User: The target is a TetR/AcrR family transcriptional regulator from Rhodococcus.

Target sequence: MAGAEAISQNSRDHLMNVAEELMAAQGYHRTSIADIRRASGLPVGSIYHHFKSKSGLLAAVIERGSRKFFANLPRAVNISGSTEEAMRAYWSAAAATIAEHISYFQLEADIVWHGAADPELAAVVAKATGYARDQLVDVIEPFAQEAGVVDPRAFAVELALTSVTFVRGAVIESGGDAAYLERKIGALYRMLRADIVAQGAGRGASP

Starting nanobody: DVQLQASGGGSVQAGGSLRLSCVASQNIRGFIEMGWYRQVPGSQRERVALIRFDKTEYAGSVEGRFTISRDNAKNSIYLQMNNLKPEDSAVYYCRAYSFDEYWGQGTQVTVSS

Here is the predicted structure of the unmutated complex.
Amino acid sequence: MAGAEAISQNSRDHLMNVAEELMAAQGYHRTSIADIRRASGLPVGSIYHHFKSKSGLLAAVIERGSRKFFANLPRAVNISGSTEEAMRAYWSAAAATIAEHISYFQLEADIVWHGAADPELAAVVAKATGYARDQLVDVIEPFAQEAGVVDPRAFAVELALTSVTFVRGAVIESGGDAAYLERKIGALYRMLRADIVAQGAGRGASP
Amino acid sequence: DVQLQASGGGSVQAGGSLRLSCVASQNIRGFIEMGWYRQVPGSQRERVALIRFDKTEYAGSVEGRFTISRDNAKNSIYLQMNNLKPEDSAVYYCRAYSFDEYWGQGTQVTVSS
Repeated sequence: MAGAEAISQNSRDHLMNVAEELMAAQGYHRTSIADIRRASGLPVGSIYHHFKSKSGLLAAVIERGSRKFFANLPRAVNISGSTEEAMRAYWSAAAATIAEHISYFQLEADIVWHGAADPELAAVVAKATGYARDQLVDVIEPFAQEAGVVDPRAFAVELALTSVTFVRGAVIESGGDAAYLERKIGALYRMLRADIVAQGAGRGASP
Repeated sequence: DVQLQASGGGSVQAGGSLRLSCVASQNIRGFIEMGWYRQVPGSQRERVALIRFDKTEYAGSVEGRFTISRDNAKNSIYLQMNNLKPEDSAVYYCRAYSFDEYWGQGTQVTVSS
């Protein structure tokens, strides 16, 4: 049991590693199942067994990549001090580490562009966006509530989605440049903070 | 805002050791970068050592002799300075950076021949 489970998990992880490397280098649509078979040394049946399809393999790669990135960011409850301090710590950690995850973000951006024409890609994009949104809401909402924003969860959801869009654009333009990404994430943080403060003071946009 | 309190300076003979401490008023896990700089009168402040997330960097003149470390539980960073030389005499400042930068008041290190 343990030996067979370890071999199966090893094969699954190997397929994901190979797929991630190829797709990051040449794009999702330019990477065939045959390419993955050839690079992994595993039969096509193994790919189908673990993932059911190329898009299922992509979904697993994207899910793993997003979890790796967000797992290292500080949770709001573990940061002593104000909710603003927790938000600054979260965005600081994101700024400091995003370049180390650049292949994941570049692959994600690639499939966002193509997802409008492909329902299976659109599903992968929607799930990744929702996960990122939920992670960001956990740090934005407490600050918005403390600042006095009306309906702080709905406001935090909107800011989280805006952040996801902003980061995707920054990644595309960065070429993987860590200093560029740090500056753009800093700009994003300042804009988010300013908007939260303004909305909490009752100077937000009218309907 | 963020306050940094540097301590541990003093006078020591060449070849001696000192340990500098910098205590932050806020959680240091939230800073992109923390580190130590030094300045002699009439010169610009120069970088000595820094921690950027999980990576350390040192000025060439101190590499192998100085070690920067971090204690998240105490909101502190440290600079262990070994084999001190007269050229290491300076005011040492700690710095924290996360979109804005913050400086401590400094602590004097004097190394006599």

All structures and binding effects discussed here are computed, not measured.

What does changing the binder's asparagine 27 to arginine and serine 98 to glycine do to affinity?

Reply: It lowers predicted affinity, so the starting design remains the parent sequence. Binder Asn27 in CDR1 rests against target Ile79, and Ser98 in CDR3 hydrogen-bonds to target Ser92. The candidate cannot be placed reliably, and neither substitution can be blamed alone.

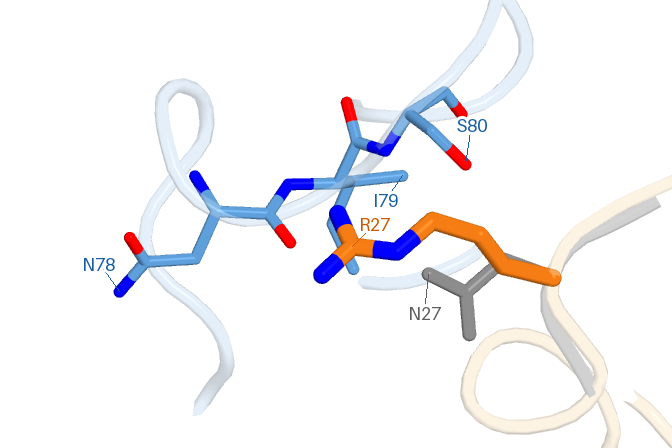
Asparagine 27 to arginine is overlaid on the earlier pose near target Ile79, with the old side chain gray, the new orange and target residues blue. These views use one predicted model apiece and draw its polar contacts as dashes; some don't hold up in repeat predictions, and the text doesn't count them.

User: Predict how glycine 30 to isoleucine with phenylalanine 99 to isoleucine affects complex formation.

Reply: It is predicted to be disfavoured, so both are dropped. The binder's Gly30 backbone bonds to target Ser92, while Phe99 in CDR3 nestles among target Trp91, Ser92, Ala95, Ile185, Gly186 and Tyr189. Isoleucine may fit that largely hydrophobic pocket poorly, but no dependable structure emerges.

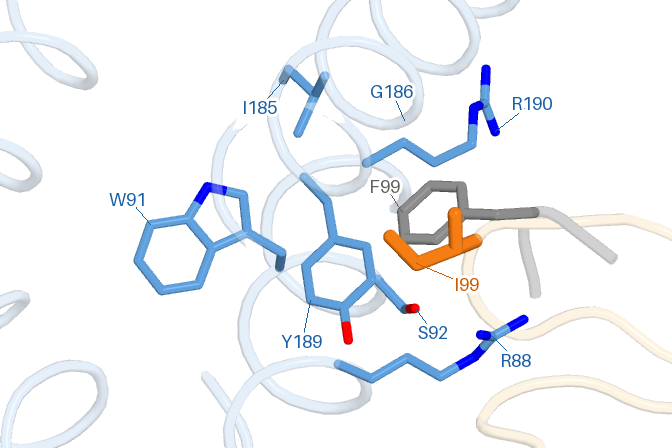
Phenylalanine 99 to isoleucine is shown near target Trp91, Ile185 and Tyr189.

User: Phenylalanine 99 to leucine: keep or toss?

Reply: Toss; predicted binding worsens. The candidate's placement is uncertain, but since leucine is also hydrophobic, the pocket lined by target Trp91 and Tyr189 probably prefers an aromatic ring.

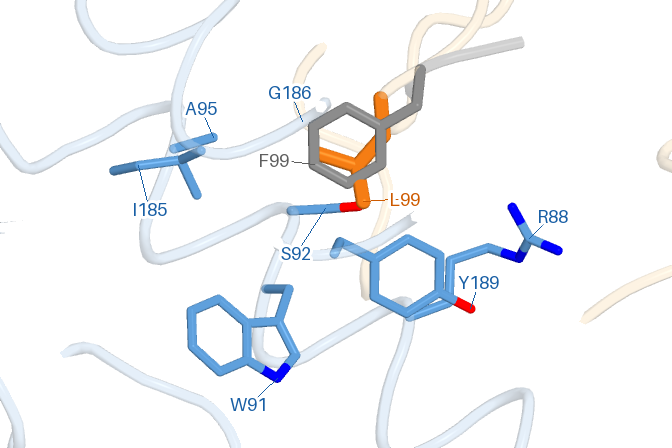
Phenylalanine 99 to leucine is shown near target Trp91, Ala95 and Tyr189.

User: Does glutamine 26 to tryptophan with glycine 30 to tryptophan reduce affinity?

Reply: No, predicted affinity increases, and both enter the parent sequence. The binder shifts, and its position 26 trades contact with target Glu85 and a hydrogen bond to Arg88 for contact with Ala89. Binder Trp30 keeps the backbone bond to target Ser92, lies against Pro74 and Ala93, and bonds to the Asn72 backbone. Covering this nonpolar patch plausibly helps, though the two substitutions' effects cannot be separated.

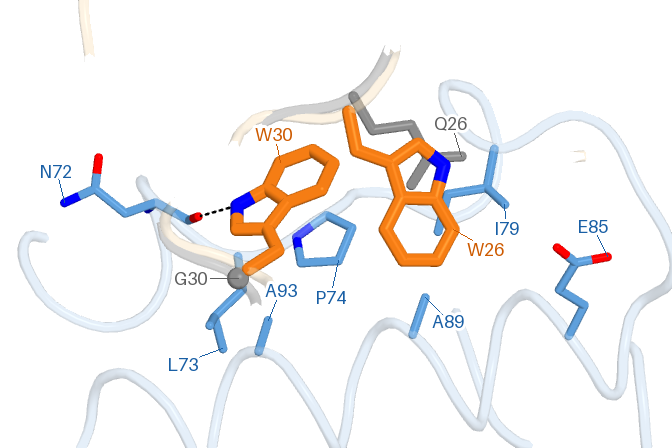
Glutamine 26 and glycine 30 to tryptophan appear near target Pro74, Ala89 and Ala93, with the old binder overlaid on the new pose.

User: How would you describe the impact of serine 98 to alanine?

Reply: Strongly positive in the predictions, so alanine joins the parent sequence. In the shifted pose, either residue only grazes target Arg88 and Ser92, while binder Trp30 gains a backbone-to-backbone bond with target Ala93. A small nonpolar group may suit this spot, but the contacts hardly explain so large a gain.

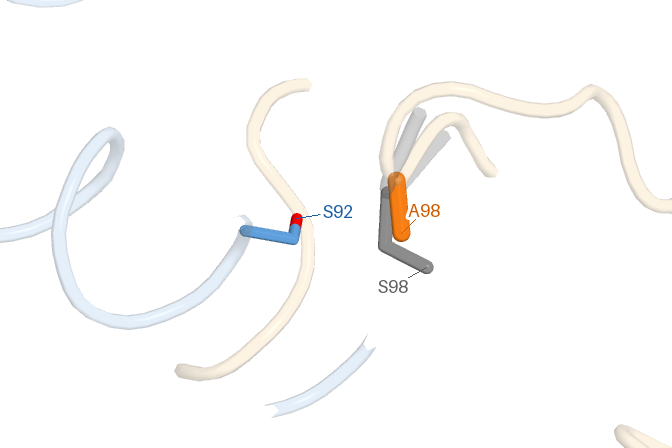
Serine 98 to alanine is shown beside target Ser92.

User: What do tryptophan 26 to glutamine, tryptophan 30 to phenylalanine and phenylalanine 53 to tyrosine do to affinity?

Reply: They lower predicted affinity sharply, so the parent sequence stands. There, binder Trp26 meets target Glu85 and Ala89, binder Trp30 covers target Pro74, Ile79 and Ala93, and Phe53 in CDR2 meets target Ala96, Ala178 and Glu182. Losing both tryptophans may remove too much contact surface, though the candidate has no trustworthy placement.

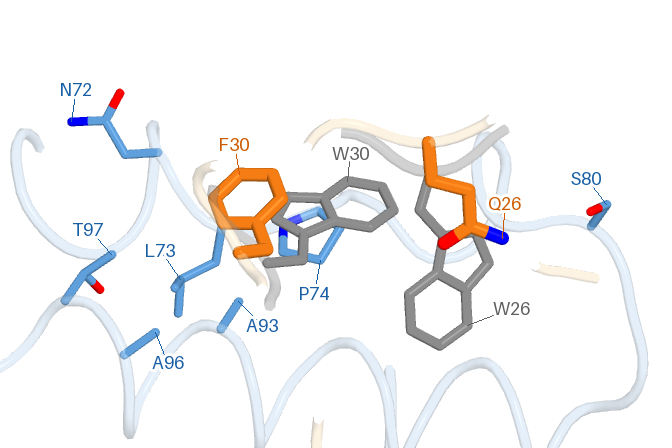
Tryptophan 30 to phenylalanine and tryptophan 26 to glutamine appear with target Asn72, Pro74 and Ala93.

User: Predict complex formation after isoleucine 28 to proline, tryptophan 30 to tyrosine and phenylalanine 53 to tyrosine.

Reply: It is predicted to be favoured, and all three carry forward. Binder Tyr30 covers the same patch but loses the bond to target Asn72. Binder Tyr53 keeps its ring contacts and adds a hydrogen bond to target Glu182, whose carboxylate suits a hydroxyl. Position 28 makes no steady contact either way, though proline might stiffen CDR1. Elsewhere, binder Asp1 gains a salt bridge to target Arg88, while binder Arg29 loses one to target Glu100. No single substitution can take the credit.

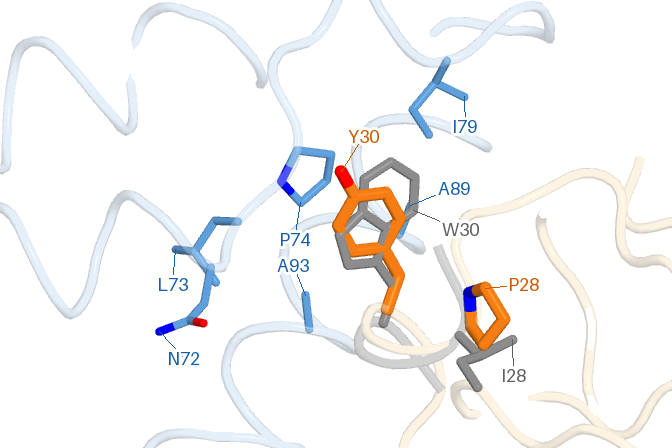
Tryptophan 30 to tyrosine and isoleucine 28 to proline appear with target Pro74, Ile79 and Ala93.

User: Arginine 29 to tyrosine, tyrosine 30 to arginine and phenylalanine 31 to tyrosine: keep or toss?

Reply: Toss; predicted binding worsens greatly. In the parent sequence, Arg29 bonds to the target's Ala71 backbone, and Phe31 only brushes the target. The new contacts are unresolved, but replacing Tyr30 with a charged residue beside target Pro74 and Ile79 is one plausible cost.

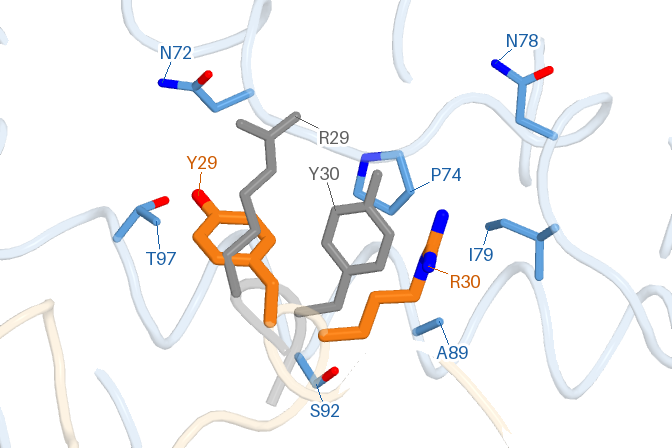
Tyrosine 30 to arginine and arginine 29 to tyrosine appear with target Asn72, Pro74 and Ile79.

User: Does phenylalanine 31 to leucine reduce affinity?

Reply: Yes, computed affinity decreases, so Phe31 stays. Both residues merely skim target Ser92 and Ala96, yet binder Arg29 and Ile32 lose their hydrogen bonds to target Ala71 and Ser92, respectively. The ring may help hold CDR1 in shape.

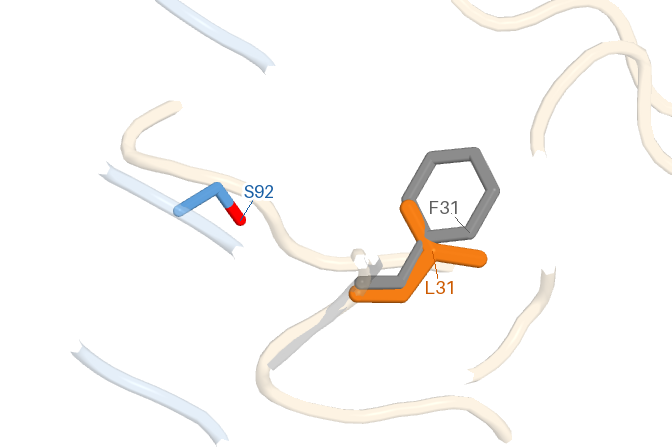
Phenylalanine 31 to leucine is shown beside target Ser92.

User: What is the impact of alanine 98 to threonine with phenylalanine 99 to leucine?

Reply: It is expected to be strongly negative, and neither is kept. Binder Thr98 remains in marginal contact, while Leu99 no longer reaches target Ala95, Ile185 or Gly186. An underfilled pocket would fit the earlier leucine result, although threonine may contribute too.

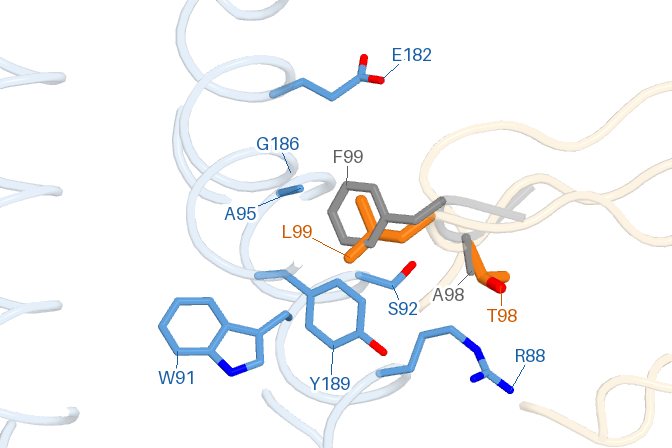
Phenylalanine 99 to leucine and alanine 98 to threonine appear with target Arg88, Trp91 and Tyr189.

User: What does tyrosine 30 to asparagine do to affinity?

Reply: It lowers modelled affinity, so Tyr30 stays. Asparagine still meets target Pro74 and Ala93, but loses Ile79 and the backbone bond with Ala93. A short polar side chain seems unable to span this patch.

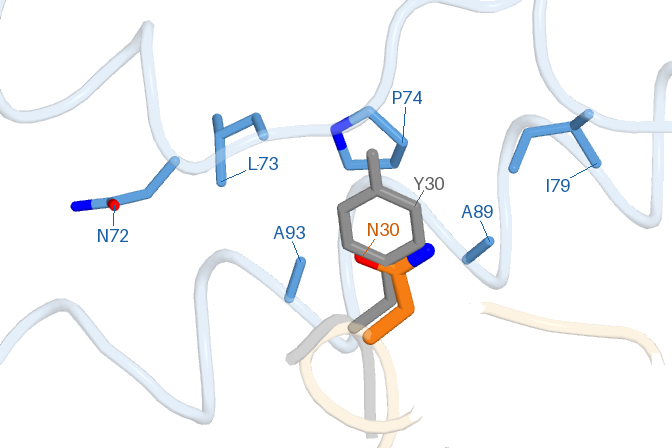
Tyrosine 30 to asparagine is shown near target Pro74, Ile79 and Ala93.

User: Predict how isoleucine 32 to valine with tyrosine 53 to leucine affects complex formation.

Reply: It is predicted to be disfavoured, leaving the parent sequence unchanged. Binder Ile32 contacts target Ser92, Ala95 and Glu182, with a backbone bond to Ser92; the shorter valine retains only Glu182. Binder Leu53 keeps tyrosine's neighbours but loses the hydrogen bond to target Glu182. Either loss could matter.

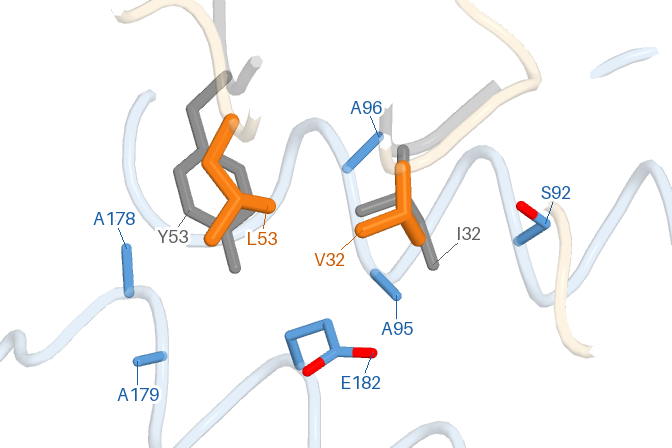
Tyrosine 53 to leucine and isoleucine 32 to valine appear with target Ser92, Ala96 and Glu182.

User: Aspartate 54 to lysine with alanine 98 to glutamine: keep or toss?

Reply: Toss; predicted binding is far worse. Binder Lys54 replaces a like-charge pairing with a salt bridge to target Glu100, and binder Gln98 hydrogen-bonds to target Arg88. Those apparent gains do not explain the result. However, binder Trp26 loses its bond to target Glu85 and its contact with Arg88, so glutamine's bulk may disturb its neighbours.

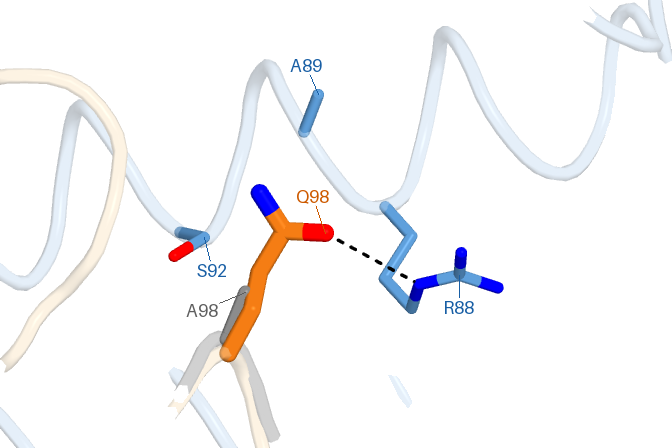
Alanine 98 to glutamine is shown near target Arg88, Ala89 and Ser92.

User: Does isoleucine 32 to phenylalanine with alanine 98 to histidine reduce affinity?

Reply: Yes, predicted affinity falls steeply, and both are discarded. Both positions lie near target Ser92, where rings might crowd the helix, but the candidate yields no reliable arrangement to inspect.

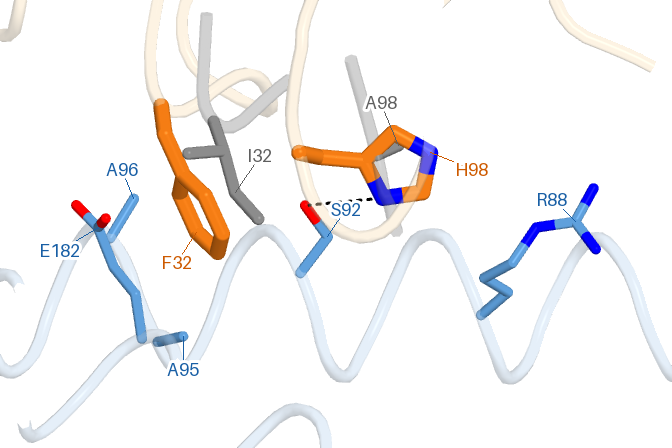
Isoleucine 32 to phenylalanine and alanine 98 to histidine appear with target Arg88, Ser92 and Glu182.

User: How would you describe the impact of phenylalanine 99 to tryptophan?

Reply: Negative, by prediction, so Phe99 stays. Tryptophan touches the same target residues, so the contacts offer no clear explanation. The pocket may simply match phenylalanine's shape better.

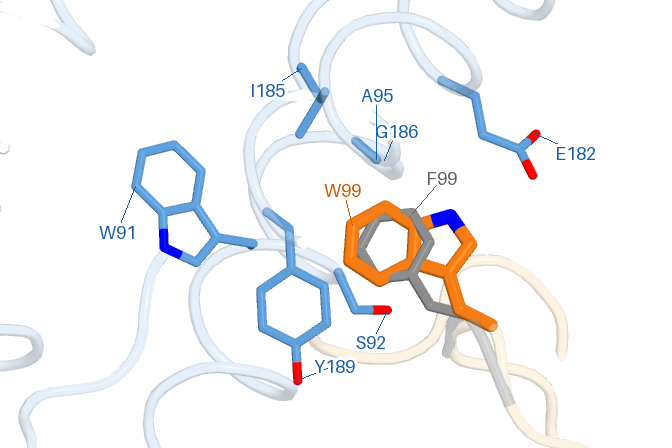
Phenylalanine 99 to tryptophan is shown near target Trp91, Ile185 and Tyr189.

User: What does alanine 98 to isoleucine do to affinity?

Reply: It greatly lowers expected affinity, so Ala98 stays. The new contacts cannot be established, but this lone substitution suggests little room beside target Arg88 and Ser92, consistent with the threonine, glutamine and histidine candidates.

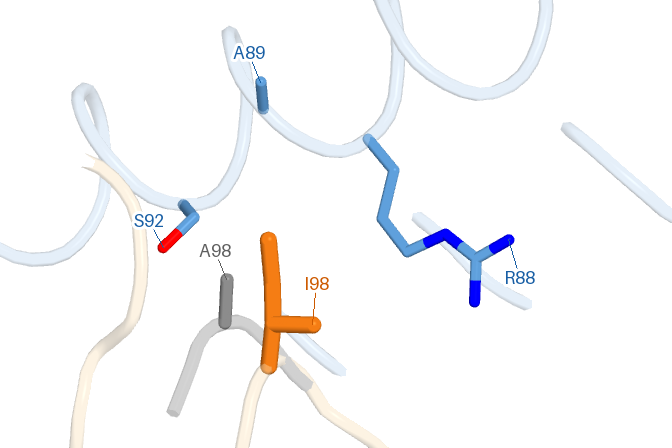
Alanine 98 to isoleucine is shown near target Arg88, Ala89 and Ser92.

User: Predict the outcome of isoleucine 32 to tyrosine on complex formation.

Reply: It is predicted to be strongly disfavoured, so Ile32 stays. Tyrosine keeps the backbone bond to target Ser92, but its packing moves from Ser92 to Ala96. Binder Asp1 loses its salt bridge, Arg29 its bond to target Ala71, and binder Tyr30 its packing against target Ala93. The larger ring probably unsettles the surrounding interface.

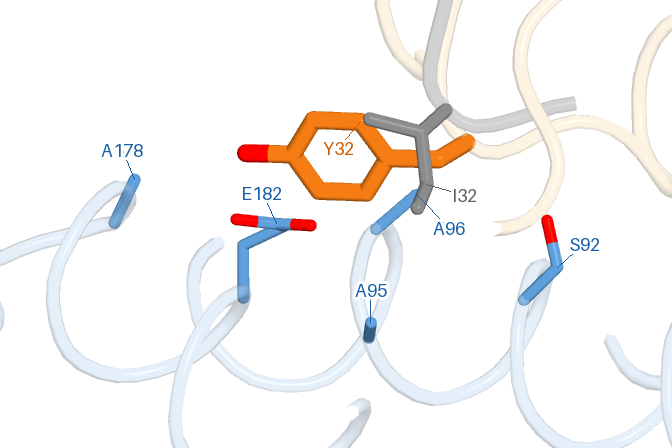
Isoleucine 32 to tyrosine is shown near target Ser92, Ala96 and Glu182.

User: Which design comes out best, and what does this target want?

Reply: The best carries Trp26, Pro28, Tyr30, Tyr53 and Ala98, and is predicted to bind far better than the start, with a confidently modelled interface.

Its sequence is: DVQLQASGGGSVQAGGSLRLSCVASWNPRYFIEMGWYRQVPGSQRERVALIRYDKTEYAGSVEGRFTISRDNAKNSIYLQMNNLKPEDSAVYYCRAYAFDEYWGQGTQVTVSS

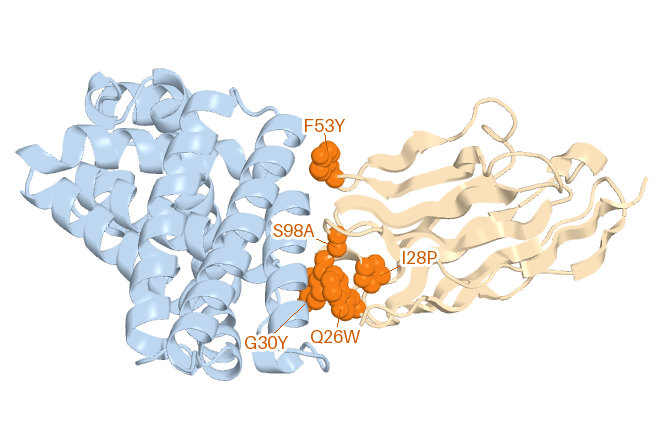
The whole complex shows the target in pale blue, the binder in pale orange and the substituted side chains as orange spheres.

The predictions favour a binder that fits closely around the target helix bearing Ser92. In CDR3, Phe99 suits the pocket at target Trp91 and Tyr189 better than leucine or tryptophan, and neighbouring position 98 does best as a small alanine.

In CDR1, they favour an aromatic such as Tyr30 across target Pro74, Ile79 and Ala93, a retained Phe31 and a medium-sized aliphatic Ile32. Binder Trp26 and Tyr53 combine ring contacts with hydrogen bonds to target Glu85 and Glu182, respectively, though neither is tested alone. Binder Arg52 also forms a salt bridge with target Glu182.

The predictions argue against bulk at binder position 98, rings at 32, a short polar residue at 30, and new polar contacts that come at the expense of existing ones.